# Tuning a minibinder against Rpo4

Target, DNA-directed RNA polymerase subunit Rpo4: MSGRKIDERPVSIPEVKDIMDNIKEQLEKIDAEEGMSHFQEITFSFVNKFVKMEARIAKKIIKFLMEKYTIEELYAINIVNINPQSVPEMRSILEKSFTGKAFSDQQLEIILEELEDIKTA

Starting binder, 70 residues: MSEEEIEEKKKEFREKSEEVIKEVREKTGNEELEELVRKIFKILETIAEYNPSLWDEIIAYADELLKYLQ

A model of the two together, with the target as the first chain:
């Protein structure tokens, strides 16, 4: 049958920016004069409103949350995309996470501090 | 914003998202671009669920893309 599947893995907003930059080069090779360049400009303009960190930092945070706290990849990505600043926000994001729903308020405060350390290191 | 208002905006966003994706498919035939756009819309929907003030902005983004593609 088809040799391709839709990639169902979630991505972070900073990773979207990297993907768009890569695909931009491919589209420019195919359709440089009429291509999707305006489409890409609209999308980049909008996505840049939400990009709070480099993709490298986002990947580091996702790995940190998954390895130290055993948070599922989906919720680690949601934390990066939403960029919570408070314990209530963190609780809302982790509400359905098997591991994350069990964290105390104090643990969530520590995680928020550790995330800020990674963002600023 | 009420839960009912949020659900109406979510429905509006989903309808416009599918229109954009249809136009991307019809105008470009590029499955990689179509997949990327679907991922972008899913991420934006997730963000708006946690920050409902953003529903109008992501709807406006979908509208802007649709106007360009049509």
């Amino acid at each position: 049958m088809s040799g391709r599947k839709i990639d169902e893995r979630p991505v972070s907003i900073p990773e979207v920016k990297d993907i768009m930059d890569n695909i931009k080069e491919q589209l420019e090779k195919i359709d440089a004069e009429e291509g999707m360049s305006h489409f890409q400009e609209i999308t980049f303009s909008f996505v840049n409103k939400f990009v709070k960190m480099e993709a490298r930092i986002a990947k580091k945070i996702i790995k940190f949350l998954m390895e130290k706290y055993t948070i599922e990849e989906l919720y680690a990505i949601n934390i990066v995309n939403i960029n919570p600043q408070s314990v209530p926000e963190m609780r809302s994001i982790l509400e359905k996470s098997f591991t994350g729903k069990a964290f105390s308020d104090q643990q969530l405060e520590i995680i928020l501090e550790e995330l800020e350390d990674i963002k600023t290191a | 914003m009420s839960e009912e208002e949020i659900e109406e905006k979510k429905k509006e966003f989903r309808e416009k998202s599918e229109e954009v994706i249809k136009e991307v498919r019809e105008k470009t035939g590029n499955e990689e671009l179509e997949e990327l756009v679907r991922k972008i819309f899913k991420i934006l929907e997730t963000i708006a669920e946690y920050n409902p003030s953003l529903w109008d902005e992501i709807i406006a983004y979908a509208d802007e893309l649709l106007k360009y593609l049509q």

The site is mostly helical and hydrophobic. Binder helix 2 runs from target M36 past M20 and I13 to I82, while helix 3 lies along target F39, I42, T43, F46 and F50. All structures and binding outcomes here are computed, not measured.

Each design modifies the working design, the best so far. Swaps are always in the binder.

## 1. E32R/E35D/E57D

How does E32R/E35D/E57D rate for predicted binding?

Neutral, most likely. On helix 2, position 32 stays peripheral and the shorter D35 loses target I6. On helix 3, D57 still meets target F46. The starting binder stays.

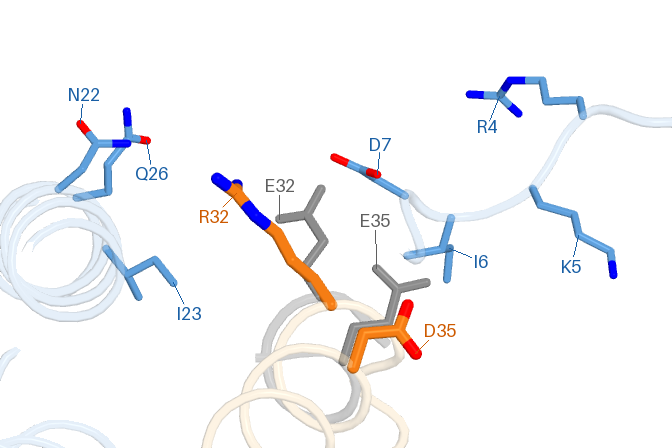
E32R/E35D near target R4, I6 and I23, with old side chains gray, new ones orange and target residues blue. Each close-up shows one of several predicted models, with close polar atoms joined by dashes; some don't hold up in repeat predictions, and the text doesn't count them.

## 2. I58L

Does I58L damage the interface?

No, binding is expected to hold. Both isomers rest against target F46 from helix 3, suggesting that either branching pattern fits. With nothing gained, I58 stays.

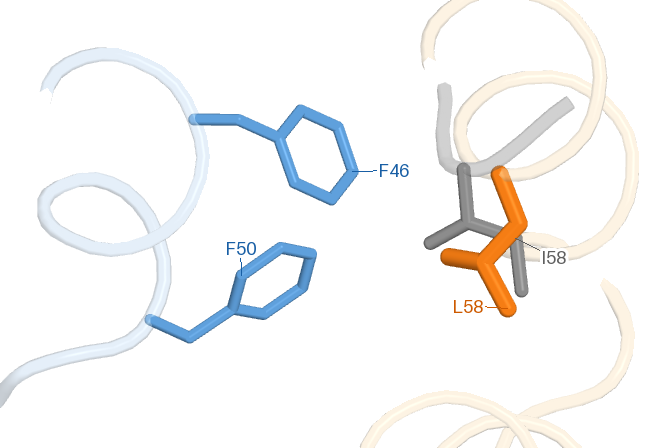
I58L beside target F46 and F50.

## 3. L36S/Y50W/E64F

Can L36S/Y50W/E64F go in without losing binding?

No, predicted binding drops. Originally, binder L36 contacts target I19 and M20, Y50 meets target I82, S92 and I93, and E64 meets target I42. The new complex cannot be modelled reliably, so contacts cannot explain the loss.

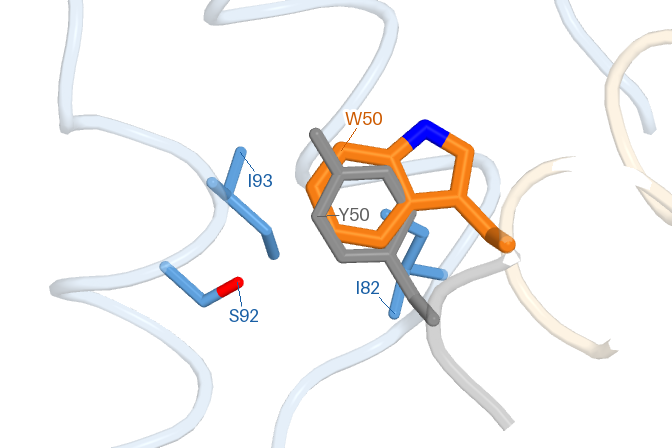
Y50W beside target I82, S92 and I93.

## 4. K27R/V37Y/Y61F

Does K27R/V37Y/Y61F raise predicted binding?

It does, greatly, and this becomes the working design. Binder Y37 keeps target F39 and adds a hydrogen bond to target T43. Binder F61 gives up that bond but still covers target I42, T43 and F46, while R27 on helix 1 grazes target E34 and M36. Helix 2 may supply the hydroxyl better, though no swap is isolated.

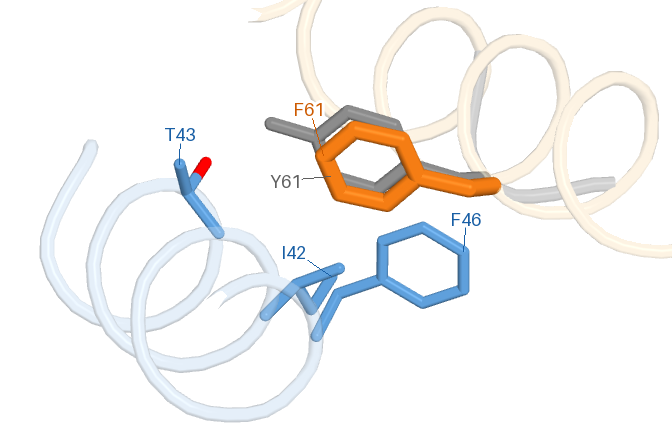
Y61F beside target I42, T43 and F46.

## 5. L33Y

How does L33Y look for binding?

Very promising: predicted binding improves sharply, and the swap is kept. Near the start of helix 2, leucine contacts only target L27. Tyrosine also reaches target I30, D31 and F39, hydrogen-bonding to that aspartate. A ring with a polar tip plausibly suits this hydrophobic patch with an acidic edge.

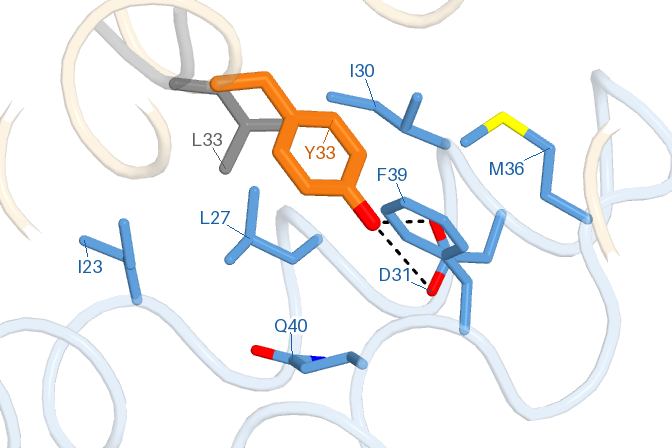
L33Y among target L27, I30, D31 and F39.

## 6. Y50I/E57W/L69V

Would Y50I/E57W/L69V be an upgrade?

No, a large predicted downgrade. At the end of helix 2, I50 keeps target I82 but loses S92 and I93. Binder W57 only brushes target F46, while V69 retains target M36 and F39. Thinner packing at 50 or 57 may be responsible.

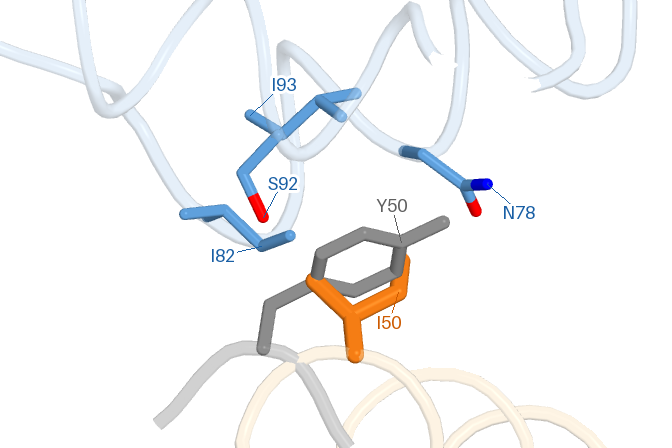
Y50I near target I82, S92 and I93.

## 7. E31Q/Y33V/Y68I

How does E31Q/Y33V/Y68I rate as a modification?

Harmful, by prediction. Binder V33 keeps only target L27, losing the hydrogen bond to target D31. That seems to outweigh the gains: Q31 bonds to the backbone of target R4 and K5, and I68 adds target G35, H38 and F39.

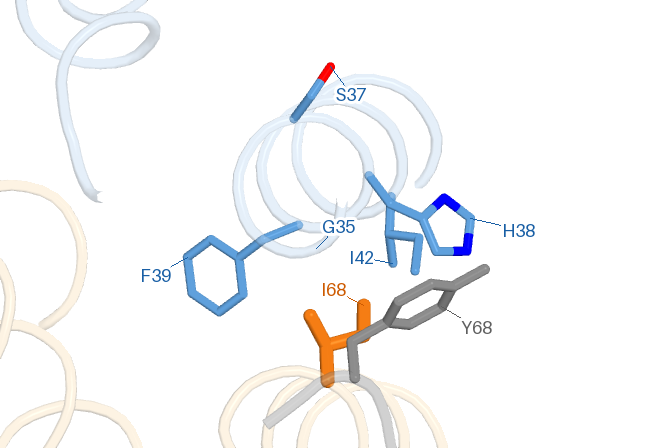
Y68I beside target G35, H38, F39 and I42.

## 8. L36I/I47V/E57L

Does L36I/I47V/E57L damage the interface?

Yes, modelled binding suffers badly. Binder I36 adds target I19 and I23, and L57 stays on target F46. However, both the smaller V47 and the unchanged L54 lose target F50. Uncovering that ring may contribute, but the contacts do not clearly explain so large a drop.

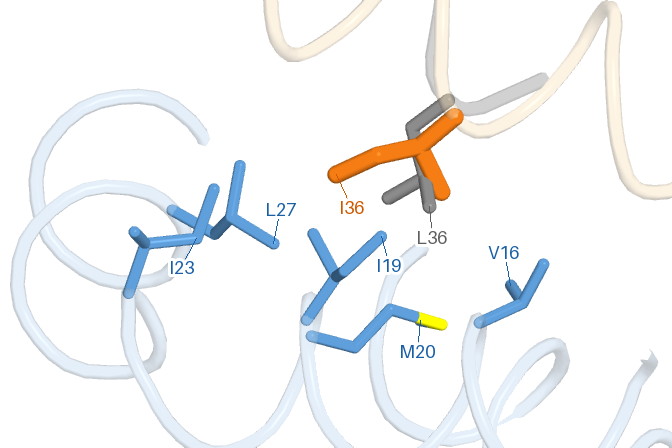
L36I among target I19, M20 and I23.

## 9. K39I/I43A/S53R

Can K39I/I43A/S53R be made without sacrificing binding?

Yes, binding is predicted to improve, and all three swaps join the working design. On helix 2, I39 trades target V11 for I6, A43 largely withdraws from target V11, I13 and N81, and the unchanged K42 and I47 gain target P10 and I82. Binder R53 makes no lasting contact. Less bulk at 43 may let the helix resettle, though the swaps cannot be separated.

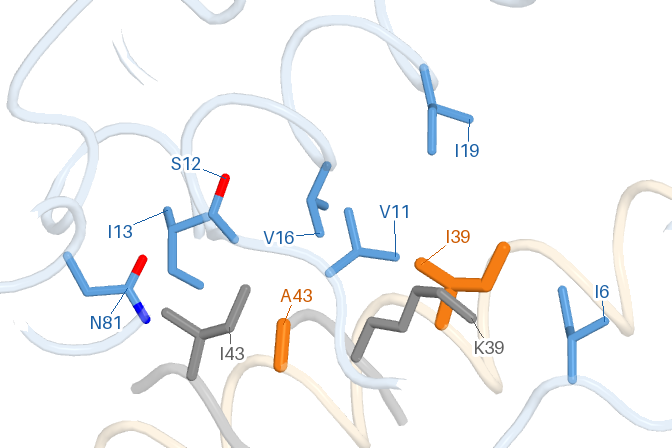
K39I/I43A near target I6, V11, I13 and N81.

## 10. L36Y/T46F/L65N

Does L36Y/T46F/L65N raise binding?

It doesn't; predicted binding falls steeply, and no dependable placement emerges. Beforehand, binder L36 sits against target M20 and I23, T46 skims the surface, and L65 covers target F39 and I42. Crowding by the new rings, or a polar amide on hydrophobic surface, are only guesses at the cause.

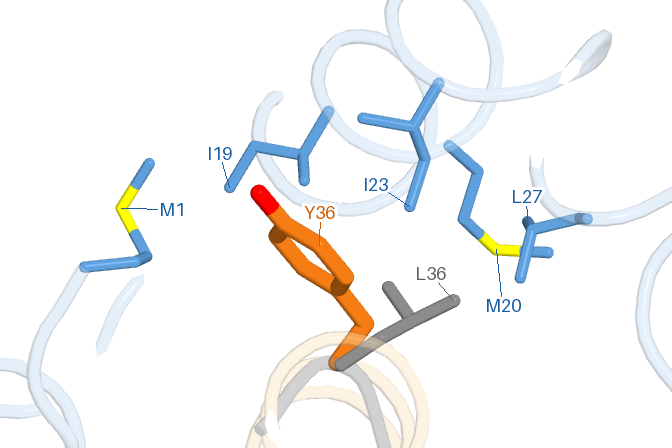
L36Y near target I19, M20 and I23.

## 11. I40L/Y68N/L69N

How does I40L/Y68N/L69N look?

Very poor; computed binding deteriorates sharply. At the end of helix 3, Y68 spans target M36, H38, F39 and I42 and hydrogen-bonds to the nearby backbone. Asparagine there keeps only target I42, and N69 also loses target M36. Binder L40 moves from target M20 to V16 and V47. Short polar side chains probably cover this end poorly.

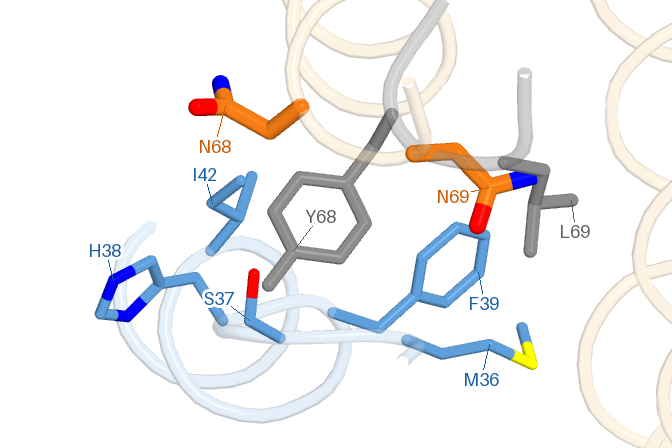
Y68N/L69N beside target M36, H38, F39 and I42.

## 12. N30I/Y37Q/F61Y

Suppose N30I/Y37Q/F61Y goes in. Is that an upgrade?

No, a major downgrade is predicted. Binder Q37 keeps target F39 but loses T43, while loop position 30 still touches target I30. Binder Y61 restores a hydrogen bond to target T43 without rescuing the design, hinting that the ring at 37 matters too.

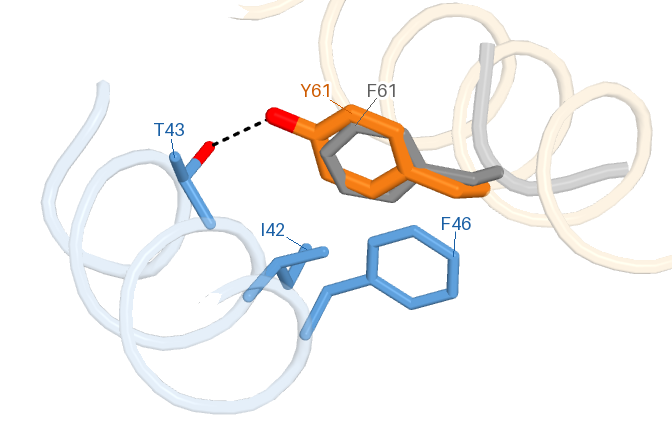
F61Y beside target I42, T43 and F46.

## 13. Y33N

How does Y33N rate for predicted binding?

Very harmful, most likely. Asparagine holds none of tyrosine's contacts with target L27, I30, D31 and F39, and binder R27 and T28 lose target M36. Being able to hydrogen-bond apparently helps little without the ring's reach and surface.

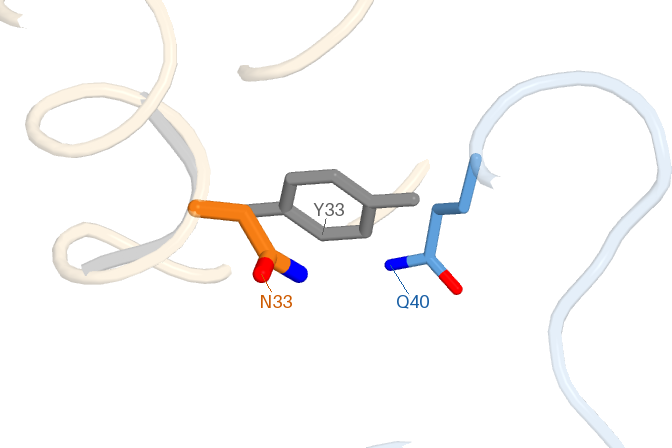
Y33N near target Q40, with the old binder overlaid on the new pose.

## 14. Y33I/E57T/L69I

Does Y33I/E57T/L69I hurt the interface?

Yes, severely in the prediction. Binder I33 retains only target L27, T57 loses glutamate's salt bridge to target K49, and I69 loses target M36. Each may contribute, but as with valine, hydrophobicity alone seems insufficient at 33.

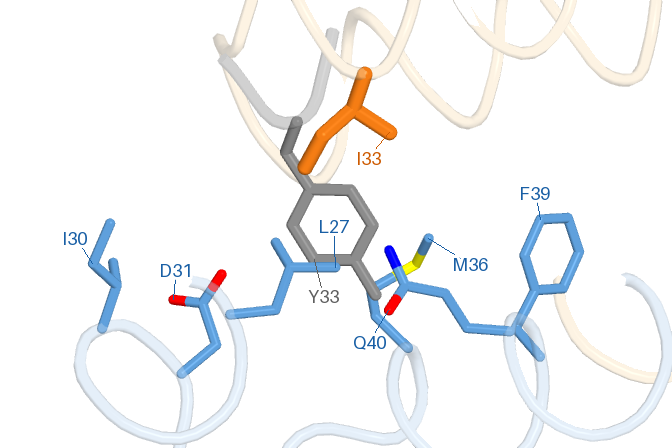
Y33I among target L27, I30, D31 and F39.

## 15. R27K/Y33L/Y68E

Is R27K/Y33L/Y68E safe for binding?

No, binding is expected to drop heavily. Binder K27 loses the backbone hydrogen bond to target E34, L33 meets only target I30, and E68 keeps target H38 and I42 without tyrosine's backbone bonds. All three shed contacts in one region, so their effects cannot be untangled.

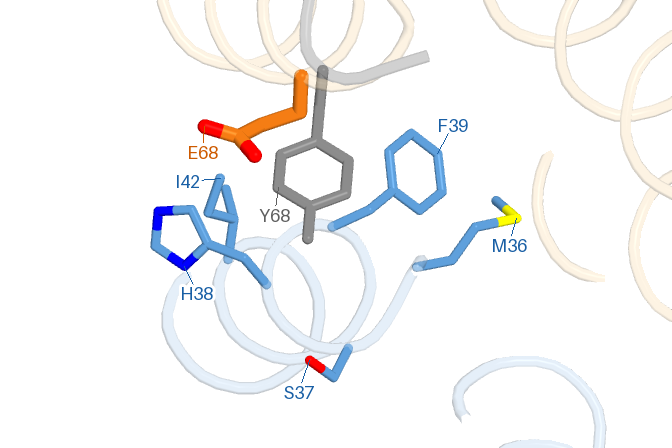
Y68E beside target S37, H38 and I42.

## 16. Y33Q/F61I/L65I

Does Y33Q/F61I/L65I strengthen binding?

It doesn't; modelled binding is far weaker, and the binder shifts. Its Q33 trades tyrosine's contacts for a hydrogen bond to target Q40. On helix 3, I61 and I65 both leave target I42, sliding toward target F50 and T43 respectively. The two lost rings may help hold the binder in register.

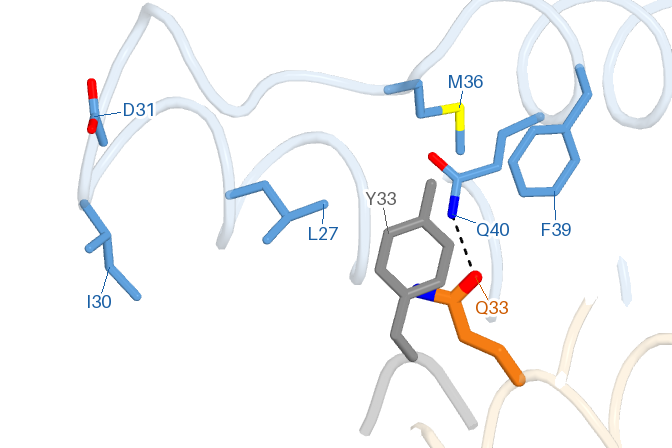
Y33Q near target L27, D31 and Q40.

## 17. F61L

How does F61L look for binding?

Poor; predicted binding declines. Leucine keeps target F46 but loses I42 and T43. Since both side chains are hydrophobic, phenylalanine's advantage probably lies in a broad ring that spans adjacent turns of the target helix.

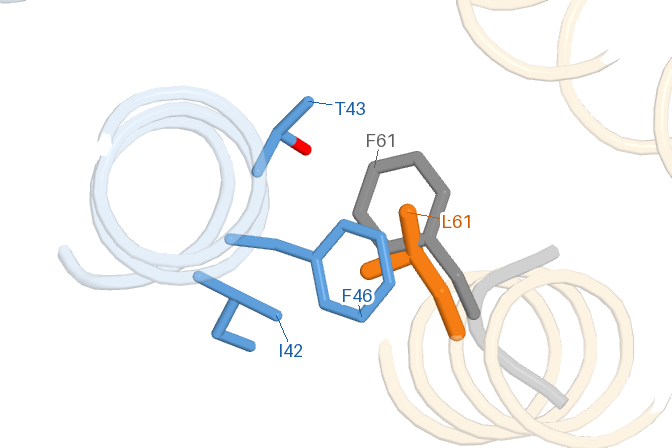
F61L beside target I42, T43 and F46.

## 18. Y50G/L54I/I58K

Would Y50G/L54I/I58K be a step up?

No, a predicted step down. Binder G50 loses target I82, S92 and I93, including a hydrogen bond to the serine. Binder I54 and K58 still meet target F50 and F46. The missing ring is a plausible cause, though glycine's poor helix propensity or lysine's charge could contribute.

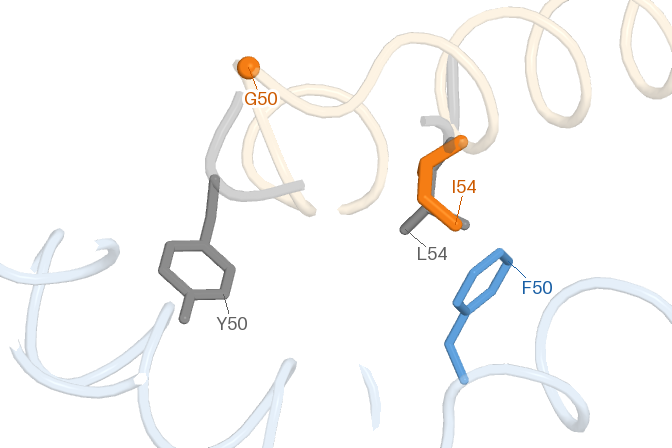
Y50G/L54I near target F50, with the old binder overlaid on the new pose.

## 19. I39F/I40L/F61H

How does I39F/I40L/F61H rate?

Strongly harmful to predicted binding. Phenylalanine at binder position 39 adds target R9, P10 and V11, but L40 leaves target M20 for F46 and V47, and H61 loses target I42 and T43. That last change echoes F61L, suggesting that the smaller, more polar ring is part of the problem.

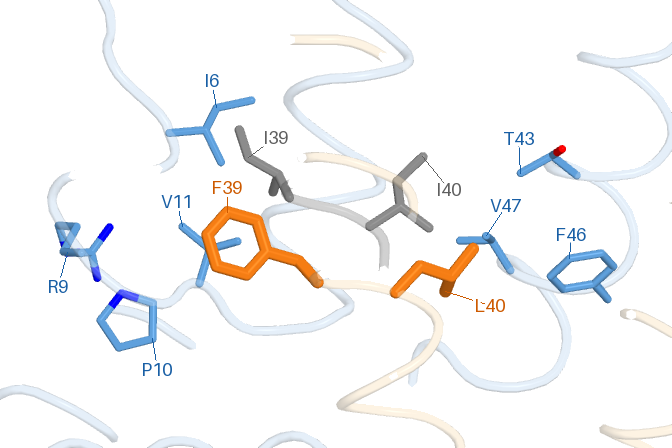
I39F/I40L near target I6, P10, F46 and V47.

## What Rpo4 wants from a binder

Design 9 is the best overall, carrying K27R/L33Y/V37Y/K39I/I43A/S53R/Y61F. Its interface is confidently modelled, and its predicted binding far exceeds the starting binder's.

Final sequence: MSEEEIEEKKKEFREKSEEVIKEVRERTGNEEYEELYRIIFKALETIAEYNPRLWDEIIAFADELLKYLQ

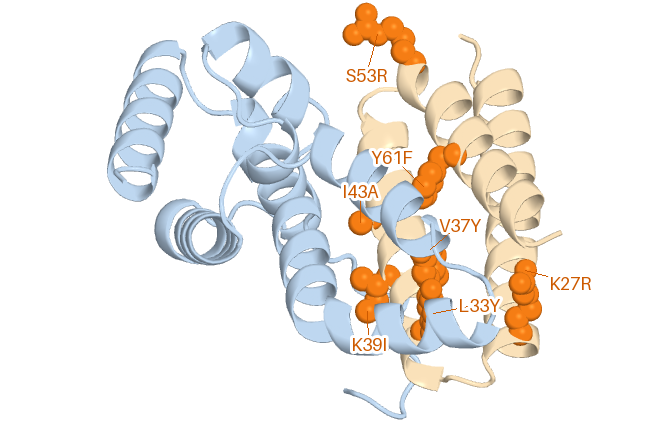
The final complex, with the target pale blue, the binder pale orange and side chains changed from the start as orange spheres.

The predictions favor aromatic side chains along the target stretch from L27 to F46. Single swaps give the firmest support to binder Y33, which combines broad packing with a hydrogen bond to target D31, and binder F61, which spans target I42, T43 and F46.

Grouped swaps more tentatively favor tyrosines at 37, 50 and 68, each pairing packing with hydrogen bonding. They also support leucines at 36, 65 and 69 over hydrophobic surface, and isoleucine at 39 alongside a small residue at 43.

Conservative swaps at 35, 57 and 58 appear tolerated. The predictions argue against replacing the interface rings with aliphatic or smaller polar side chains, even when other swaps add contacts elsewhere.